A nanobody against an addiction module antidote protein

The binder covers a largely helical surface near the N-terminus of its target, an addiction module antidote protein from Nostocales, and reaches a few loop residues beyond it. That surface mixes methionines and aromatic rings with charged and polar side chains.

Target sequence, possibly one domain of the protein: MKNTSMMGRSAFFLEALRNVVEARFGMTHFAEKTGLNRQNLYRALSSEGNPELRTISLVLHNLGYRLSIQPIRAVSSN

Starting nanobody: QVQLVESGGGSVQAGGSLRLSCAASGSTFSIYIMGWYRQAPGKQRELVAAISSRGRTKYADFVKGRFTISRDNAKNTVYLQMNSLKPEDTAVYYCKAEALSAGPRLTILEYWGQGTQVTVSS

Computed backbone of the complex, before any changes:
Amino acid sequence: MKNTSMMGRSAFFLEALRNVVEARFGMTHFAEKTGLNRQNLYRALSSEGNPELRTISLVLHNLGYRLSIQPIRAVSSN
Amino acid sequence: QVQLVESGGGSVQAGGSLRLSCAASGSTFSIYIMGWYRQAPGKQRELVAAISSRGRTKYADFVKGRFTISRDNAKNTVYLQMNSLKPEDTAVYYCKAEALSAGPRLTILEYWGQGTQVTVSS
Repeated sequence: MKNTSMMGRSAFFLEALRNVVEARFGMTHFAEKTGLNRQNLYRALSSEGNPELRTISLVLHNLGYRLSIQPIRAVSSN
Repeated sequence: QVQLVESGGGSVQAGGSLRLSCAASGSTFSIYIMGWYRQAPGKQRELVAAISSRGRTKYADFVKGRFTISRDNAKNTVYLQMNSLKPEDTAVYYCKAEALSAGPRLTILEYWGQGTQVTVSS
């Protein structure tokens, strides 16, 4: 039993990402900025959403982040 | 920084009910995913129920409709209503908060409470 995160293995991550978008820009401004349909953005960034990876990458890029891949067997401990 | 304090634990006979509360200190409760975990002696800590910042809920299979998680953002509090309790529900119950934090990196912040003992006797 390794990872107990509610966000890391659940759809709650998408909703958490929505909260970041709301705090930084607001969903309306973010939709305008990205050219995405506002309704589709809300649906994609919901706990029941299933967005394509490119949608997530676009959202992250516009927040100033990029995806990074790290090995699961990291030697560092937290 | 967030501090979580559980309350409402205790001893009850099988078939009984308990309501657990978890009070959060800090200004950003409304953005947290809140959850209840439990740990019985000699067992690994396991998720019982989770509730998202917008009220979506998830339950472990063993709950089978007996427990209900809820939140009151005005009181910075999450609850676990536990009904039809069984001896196998005996454990320390922990409150957890998770949030996505937008700093130099996008990170998951996690905070745990100290736990409250629940004992169900037959």

Numbering runs sequentially along each chain, not by an antibody scheme. At the start, the binder's framework and CDR1 lie against target Met6, CDR2 meets target Phe12, Glu15 and Asn19, and CDR3 stretches from target Ser5 to Tyr65. Every structure and outcome here is computed by structure prediction, not measured. Each round makes substitutions in the binder's running best and is judged against it.

1. Q: Does Arg56His in CDR2 give better predicted affinity than the starting design has?

A: Yes, better affinity, and it becomes the running best. Arginine rests only against target Ser47, while histidine keeps that contact and adds target Phe12. A compact ring probably suits this aromatic neighbour better than a long, flexible chain.

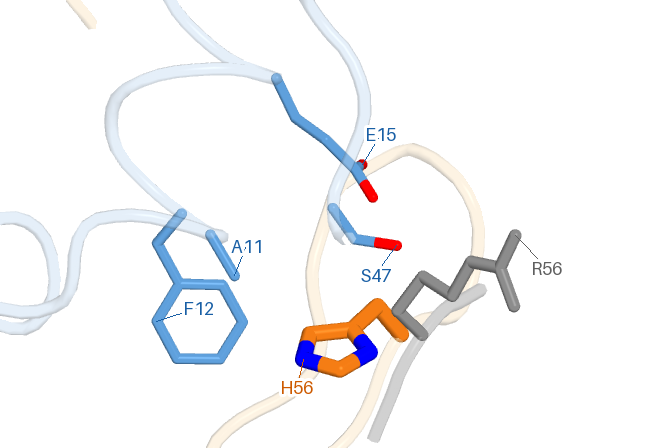
Arg56His beside target Ala11, Phe12, Glu15 and Ser47, with the old side chain gray, the new one orange and target residues blue. Dashes in these pictures mark polar contacts in a single prediction; a bond that most other predictions lack is treated as absent in the text.

2. Q: Would Lys58Glu in CDR2 with Arg105Glu in CDR3 be a predicted gain or loss for binding?

A: A gain, and both carry forward. Lys58 lies against target Arg9, positive beside positive; glutamate forms a salt bridge there and still touches target Phe12. Position 105 only grazes target Tyr65 either way. The salt bridge is the likelier cause, though neither substitution is tried alone.

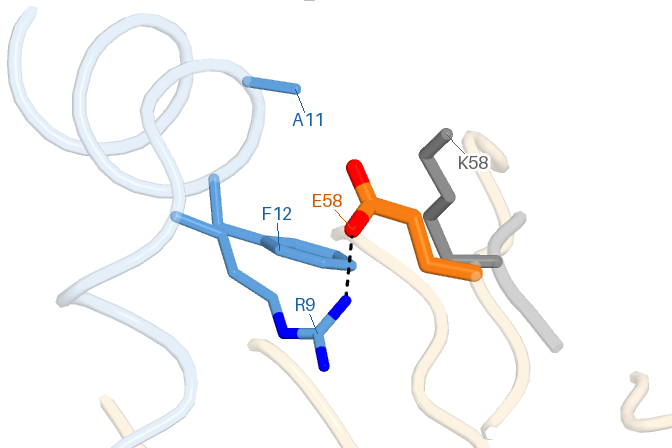
Lys58Glu near target Arg9, Ala11 and Phe12.

3. Q: Is Ser52Ile in CDR2 predicted to be affinity-enhancing, affinity-reducing or neutral?

A: Strongly affinity-reducing. Serine touches target Phe12 and hydrogen-bonds to target Glu15. Isoleucine touches both but cannot make that bond, and binder Ser53 loses its own bond to target Asn19. Replacing a hydroxyl with hydrocarbon beside a carboxylate is probably costly.

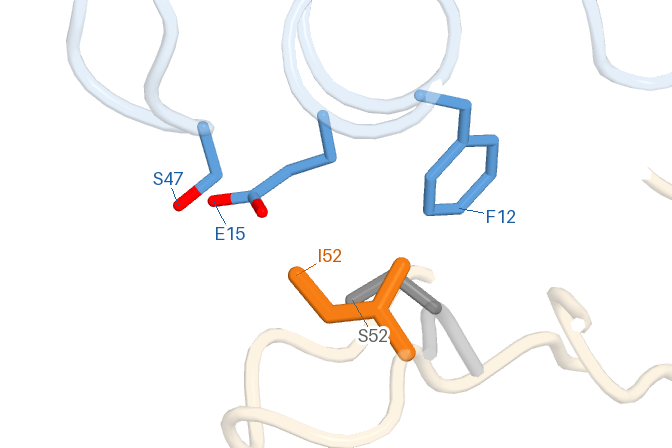
Ser52Ile near target Phe12, Glu15 and Ser47.

4. Q: In the model, does Leu100Val in CDR3 hurt or help binding?

A: It hurts badly. Leucine fills a hydrophobic patch formed by target Met7, Phe13, Ala16, Leu17 and Val20. Valine, one carbon shorter, reaches only Met7 and Val20 there, which suggests that this site needs length as well as hydrophobicity.

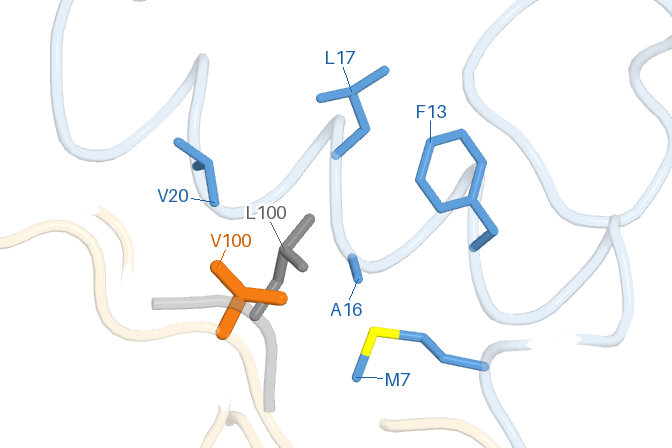
Leu100Val near target Met7, Phe13, Ala16, Leu17 and Val20.

5. Q: If we introduce His56Arg in CDR2 and Glu98Arg in CDR3, does predicted binding go down?

A: Yes, it drops steeply, and the binder shifts on the target. Glu98 hydrogen-bonds to target Ser5 and the backbone of target Met6 and Met7; arginine keeps only a bond to Met7. Arg56 gains a salt bridge with target Glu48 but leaves target Ala11 and Phe12. Either substitution could contribute.

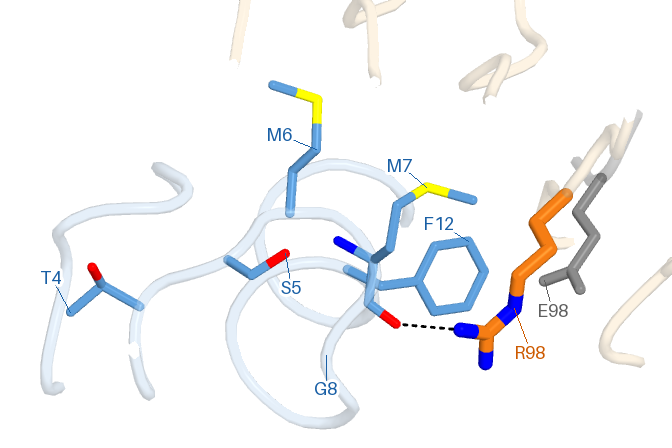
Glu98Arg near target Ser5, Met6, Met7 and Phe12.

6. Q: Plainly, is Lys96Thr in CDR3 expected to help or harm binding?

A: It harms it greatly. Lysine lies along target Met6 and hydrogen-bonds to the backbone of target Thr4. Threonine loses the bond and scarcely meets Met6, presumably because it is too short.

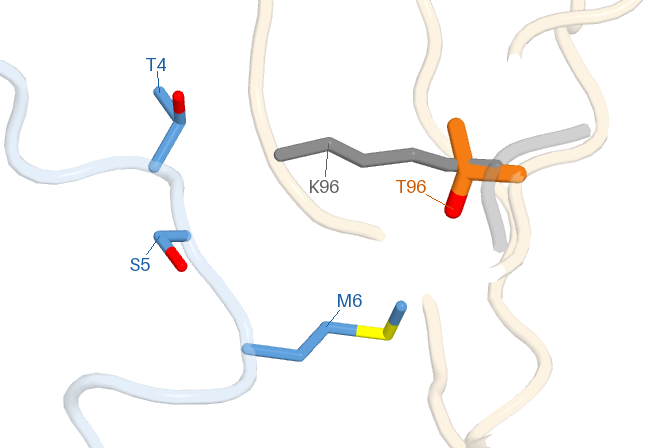
Lys96Thr near target Thr4, Ser5 and Met6.

7. Q: Do Glu58Asp in CDR2 and Gly103Leu in CDR3 give better predicted affinity than the running best has?

A: No, far poorer affinity. Aspartate preserves the salt bridge with target Arg9. Leu103, however, loses glycine's backbone hydrogen bond to target Tyr65, which now bonds to binder Leu106. That points toward position 103, without clearing the aspartate.

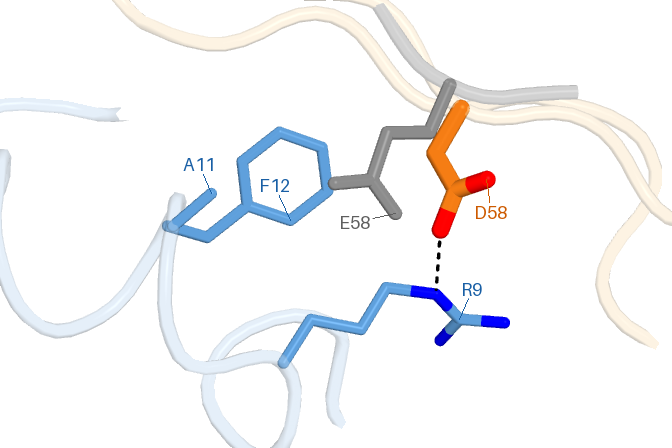
Glu58Asp near target Arg9, Ala11 and Phe12.

8. Q: Would Ile33Ala in CDR1 with Thr107Val in CDR3 be a modelled gain or loss?

A: Neither one, so the running best stands. Alanine gives up target Met7 but still touches target Met6 and Phe12, while position 107 has no lasting contact before or after. A large side chain at 33 seems dispensable.

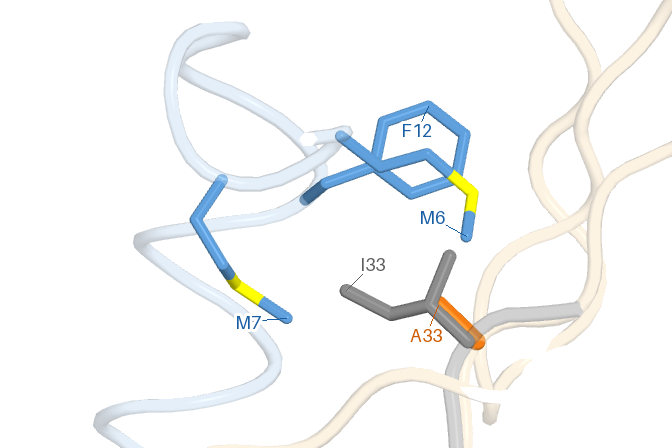
Ile33Ala near target Met6, Met7 and Phe12.

9. Q: How would you classify the predicted effect of Ile51Leu in CDR2 on affinity?

A: Neutral, and it is not kept. Both isomers merely brush target Phe12, so the interface probably has little to tell them apart by.

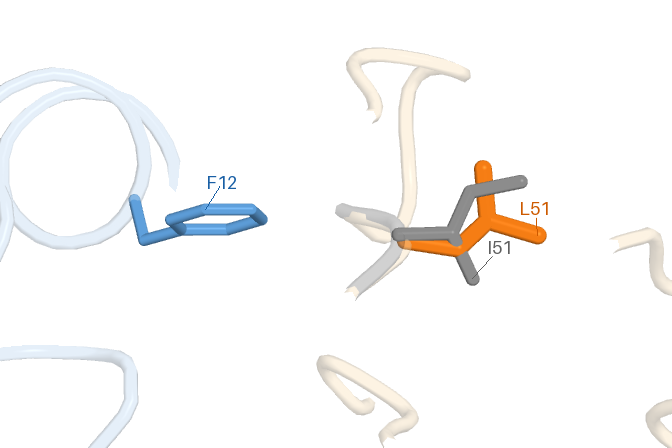
Ile51Leu near target Phe12.

10. Q: Do His56Arg in CDR2 and Glu98Trp in CDR3 hurt or help predicted binding?

A: They hurt badly. Tryptophan settles against target Phe12, Phe13 and Ala16 but makes none of glutamate's hydrogen bonds, and Arg56 again trades target Ala11 and Phe12 for Glu48. The added hydrophobic contact apparently cannot repay these losses.

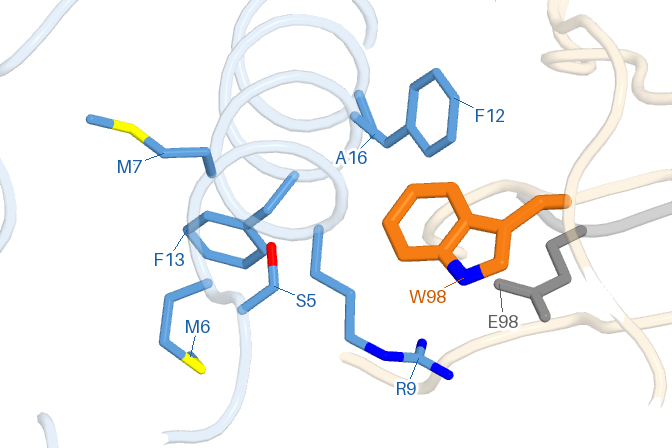
Glu98Trp near target Ser5, Met6, Met7, Phe12, Phe13 and Ala16.

11. Q: If we pair His56Arg with Glu98Ala, does computed binding go down?

A: Yes, it drops, though less steeply. Arg56 behaves as before, and alanine hardly reaches target Met6 and Met7. Since rounds 5 and 10 share Arg56, the comparison suggests that a bulky replacement at 98 costs more than a small one.

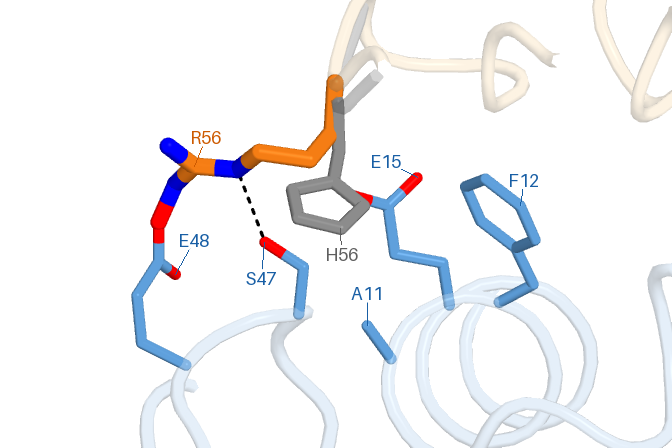
His56Arg near target Ala11, Phe12, Ser47 and Glu48.

12. Q: Does Gly103Ser in CDR3 help or harm binding in the prediction?

A: It harms it. As with leucine, the backbone hydrogen bond to target Tyr65 passes to binder Leu106, and the new residue finds no stable contact. Glycine can adopt backbone angles that other residues resist, and this loop may depend on them.

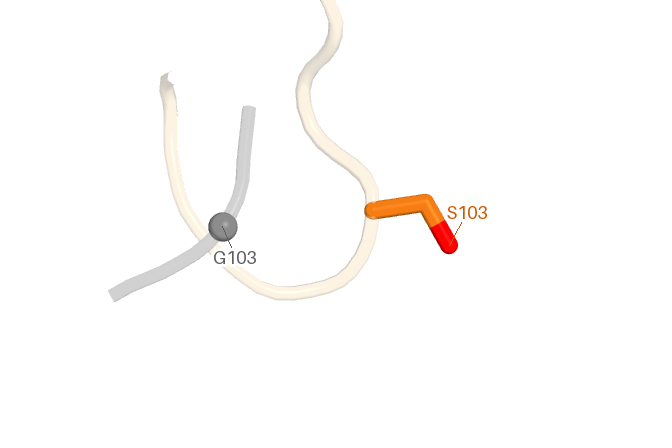
Gly103Ser, with the old binder laid onto the new pose and no target residue close enough to draw.

13. Q: Do Ala50Met in CDR2 and Leu100Ser in CDR3 improve predicted affinity over the running best?

A: No, affinity is far poorer in the model. Methionine keeps alanine's contacts with target Met6 and Phe12 and adds target Arg9. Small, polar serine all but vacates the patch leucine fills. Round 4 makes that the likelier cause, though Met50 is not tested separately.

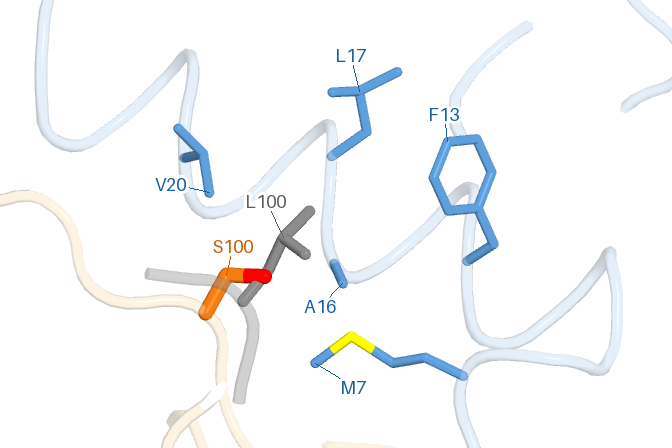
Leu100Ser near target Met7, Phe13, Ala16, Leu17 and Val20.

14. Q: Would Ile31Asn in CDR1 with Ser52Tyr in CDR2 be a gain or a loss for predicted binding?

A: A large loss. Position 31 goes from grazing target Asn19 to bonding with it through the backbone. Tyrosine spreads from target Met7 to Ser47 but loses serine's hydrogen bond to target Glu15, and the binder shifts. The ring may be too large for this spot.

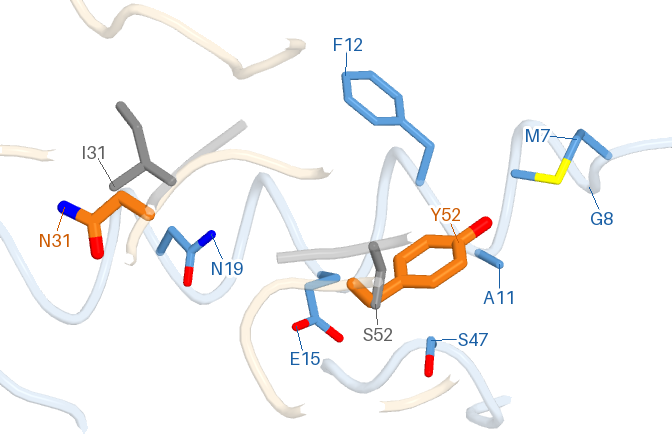
Ser52Tyr and Ile31Asn near target Met7, Phe12, Glu15, Asn19 and Ser47.

15. Q: Is Ile33Leu in CDR1 with Glu98Gln in CDR3 predicted to enhance affinity, reduce it or leave it alone?

A: It reduces it. Leucine keeps all of isoleucine's contacts. Glutamine retains the bond to the backbone of target Met7 but loses those to target Ser5 and Met6. A carboxylate accepts hydrogen bonds at both oxygens, so the amide is the likelier cause.

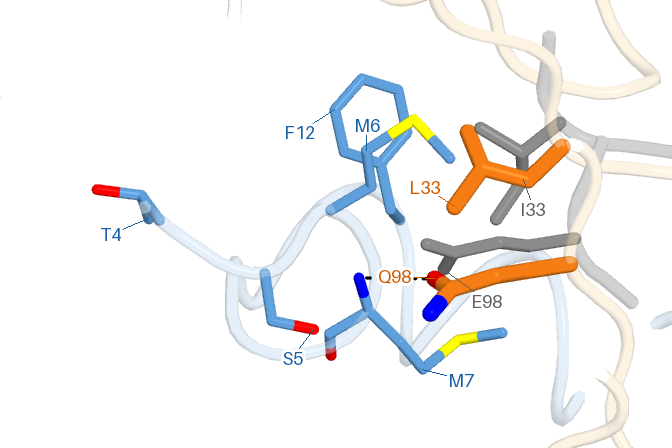
Glu98Gln and Ile33Leu near target Ser5, Met6, Met7 and Phe12.

16. Q: Do Ile33Ala in CDR1 and Pro104Arg in CDR3 hurt or help modelled binding?

A: They help, and both join the running best. Ala33 again gives up target Met7, and binder Tyr37, Leu47 and Lys96 stop packing against target Met6. Position 104 only skims target Tyr65 either way. The contacts do not explain the gain; round 8 hints that Arg104 matters, but it is never tried alone.

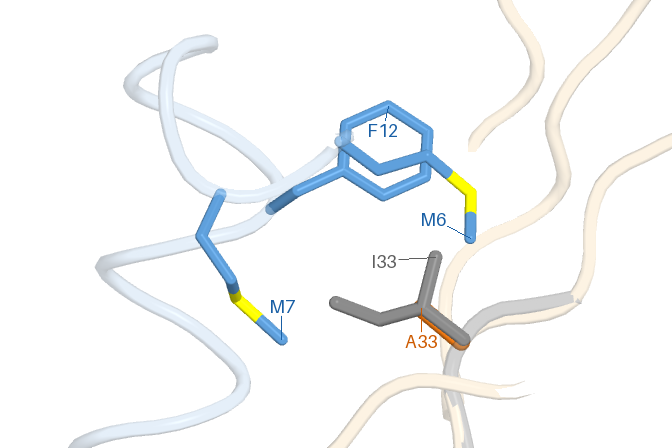
Ile33Ala near target Met6, Met7 and Phe12.

17. Q: If we introduce Ser52Thr in CDR2 and Leu100Ile in CDR3, does predicted binding go down?

A: No, it holds steady, and the running best is unchanged. Threonine keeps the hydrogen bond to target Glu15. Isoleucine still touches target Phe13 and Ala16, exchanging Leu17 for Val20. Preserving a small hydroxyl side chain at 52 and hydrophobic bulk at 100 appears sufficient.

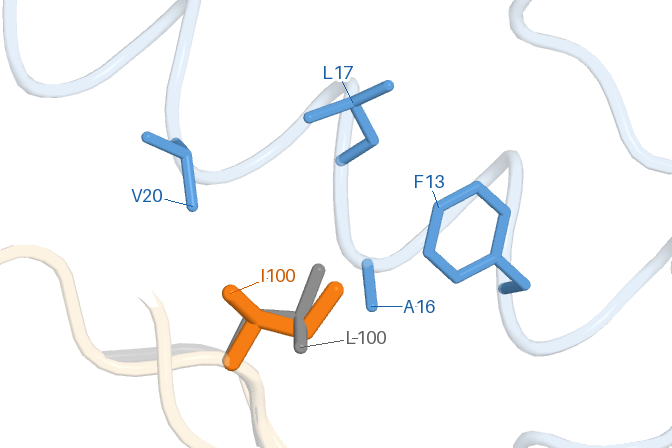
Leu100Ile near target Phe13, Ala16, Leu17 and Val20.

18. Q: Is Ala99Pro in CDR3 expected to help or harm binding?

A: It harms it. Alanine only brushes target Met7, and proline makes no lasting contact. Next door, binder Leu100 slips from target Phe13 and Leu17 toward Val20, so proline's rigid backbone probably acts by displacing its neighbour.

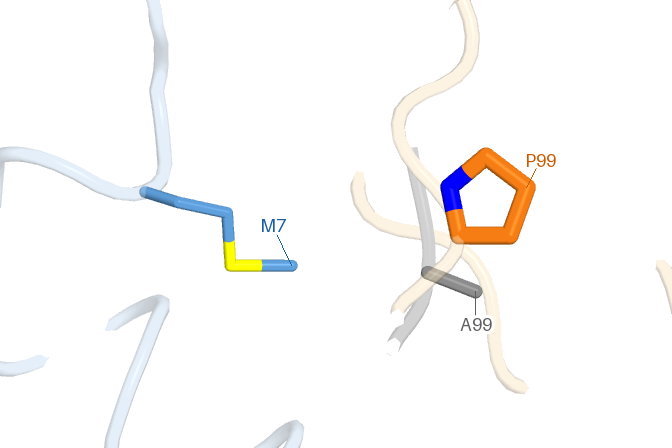
Ala99Pro near target Met7.

19. Q: Do Ser52Ile in CDR2 and Gly103Glu in CDR3 give better predicted affinity than the running best has?

A: No, far poorer affinity. Isoleucine again forfeits the hydrogen bond to target Glu15, and glutamate loses glycine's backbone bond to target Tyr65. Both echo earlier rounds, so both probably contribute.

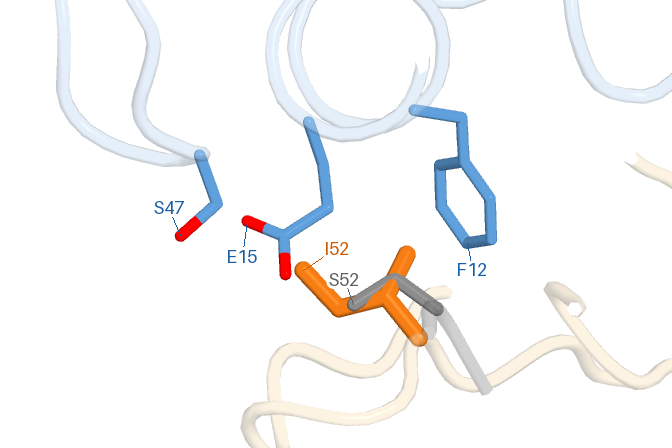
Ser52Ile near target Phe12, Glu15 and Ser47.

The best design overall comes from round 16 and carries Ile33Ala, Arg56His, Lys58Glu, Pro104Arg and Arg105Glu. It is predicted to bind far better than the start, with a confidently modelled interface.

Final sequence: QVQLVESGGGSVQAGGSLRLSCAASGSTFSIYAMGWYRQAPGKQRELVAAISSRGHTEYADFVKGRFTISRDNAKNTVYLQMNSLKPEDTAVYYCKAEALSAGRELTILEYWGQGTQVTVSS

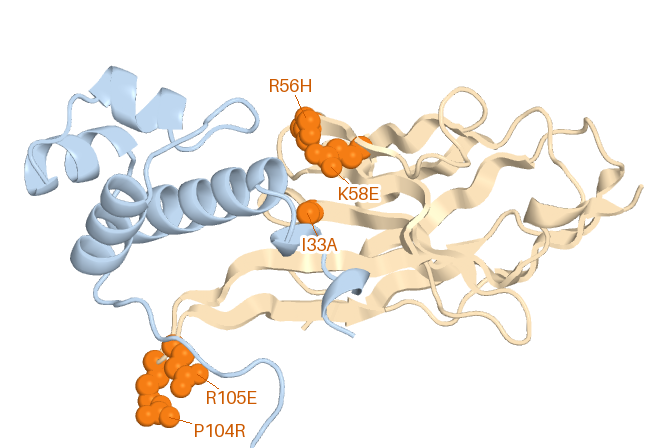
The final complex, with the target pale blue, the binder pale orange and side chains that differ from the start as orange spheres.

So what does this target want from a binder? In CDR2, the predictions favor a small hydroxyl side chain at 52 for target Glu15, histidine at 56 against target Phe12, and glutamate at 58 opposite target Arg9. In CDR3, they favor glutamate at 98 for the hydrogen bonds to target Ser5, Met6 and Met7, leucine or isoleucine at 100 against target Phe13 and Ala16, and glycine at 103 beside target Tyr65. Lysine at 96 is preferred to threonine, although its contacts fade in the final model, and alanine suffices at 33.

The predictions disfavor losing the hydroxyl or adding a large ring at 52, replacing the carboxylate at 98, shortening 100, placing proline at 99 and giving 103 a side chain. Here, added contact seems a poor trade for a well-placed hydrogen bond.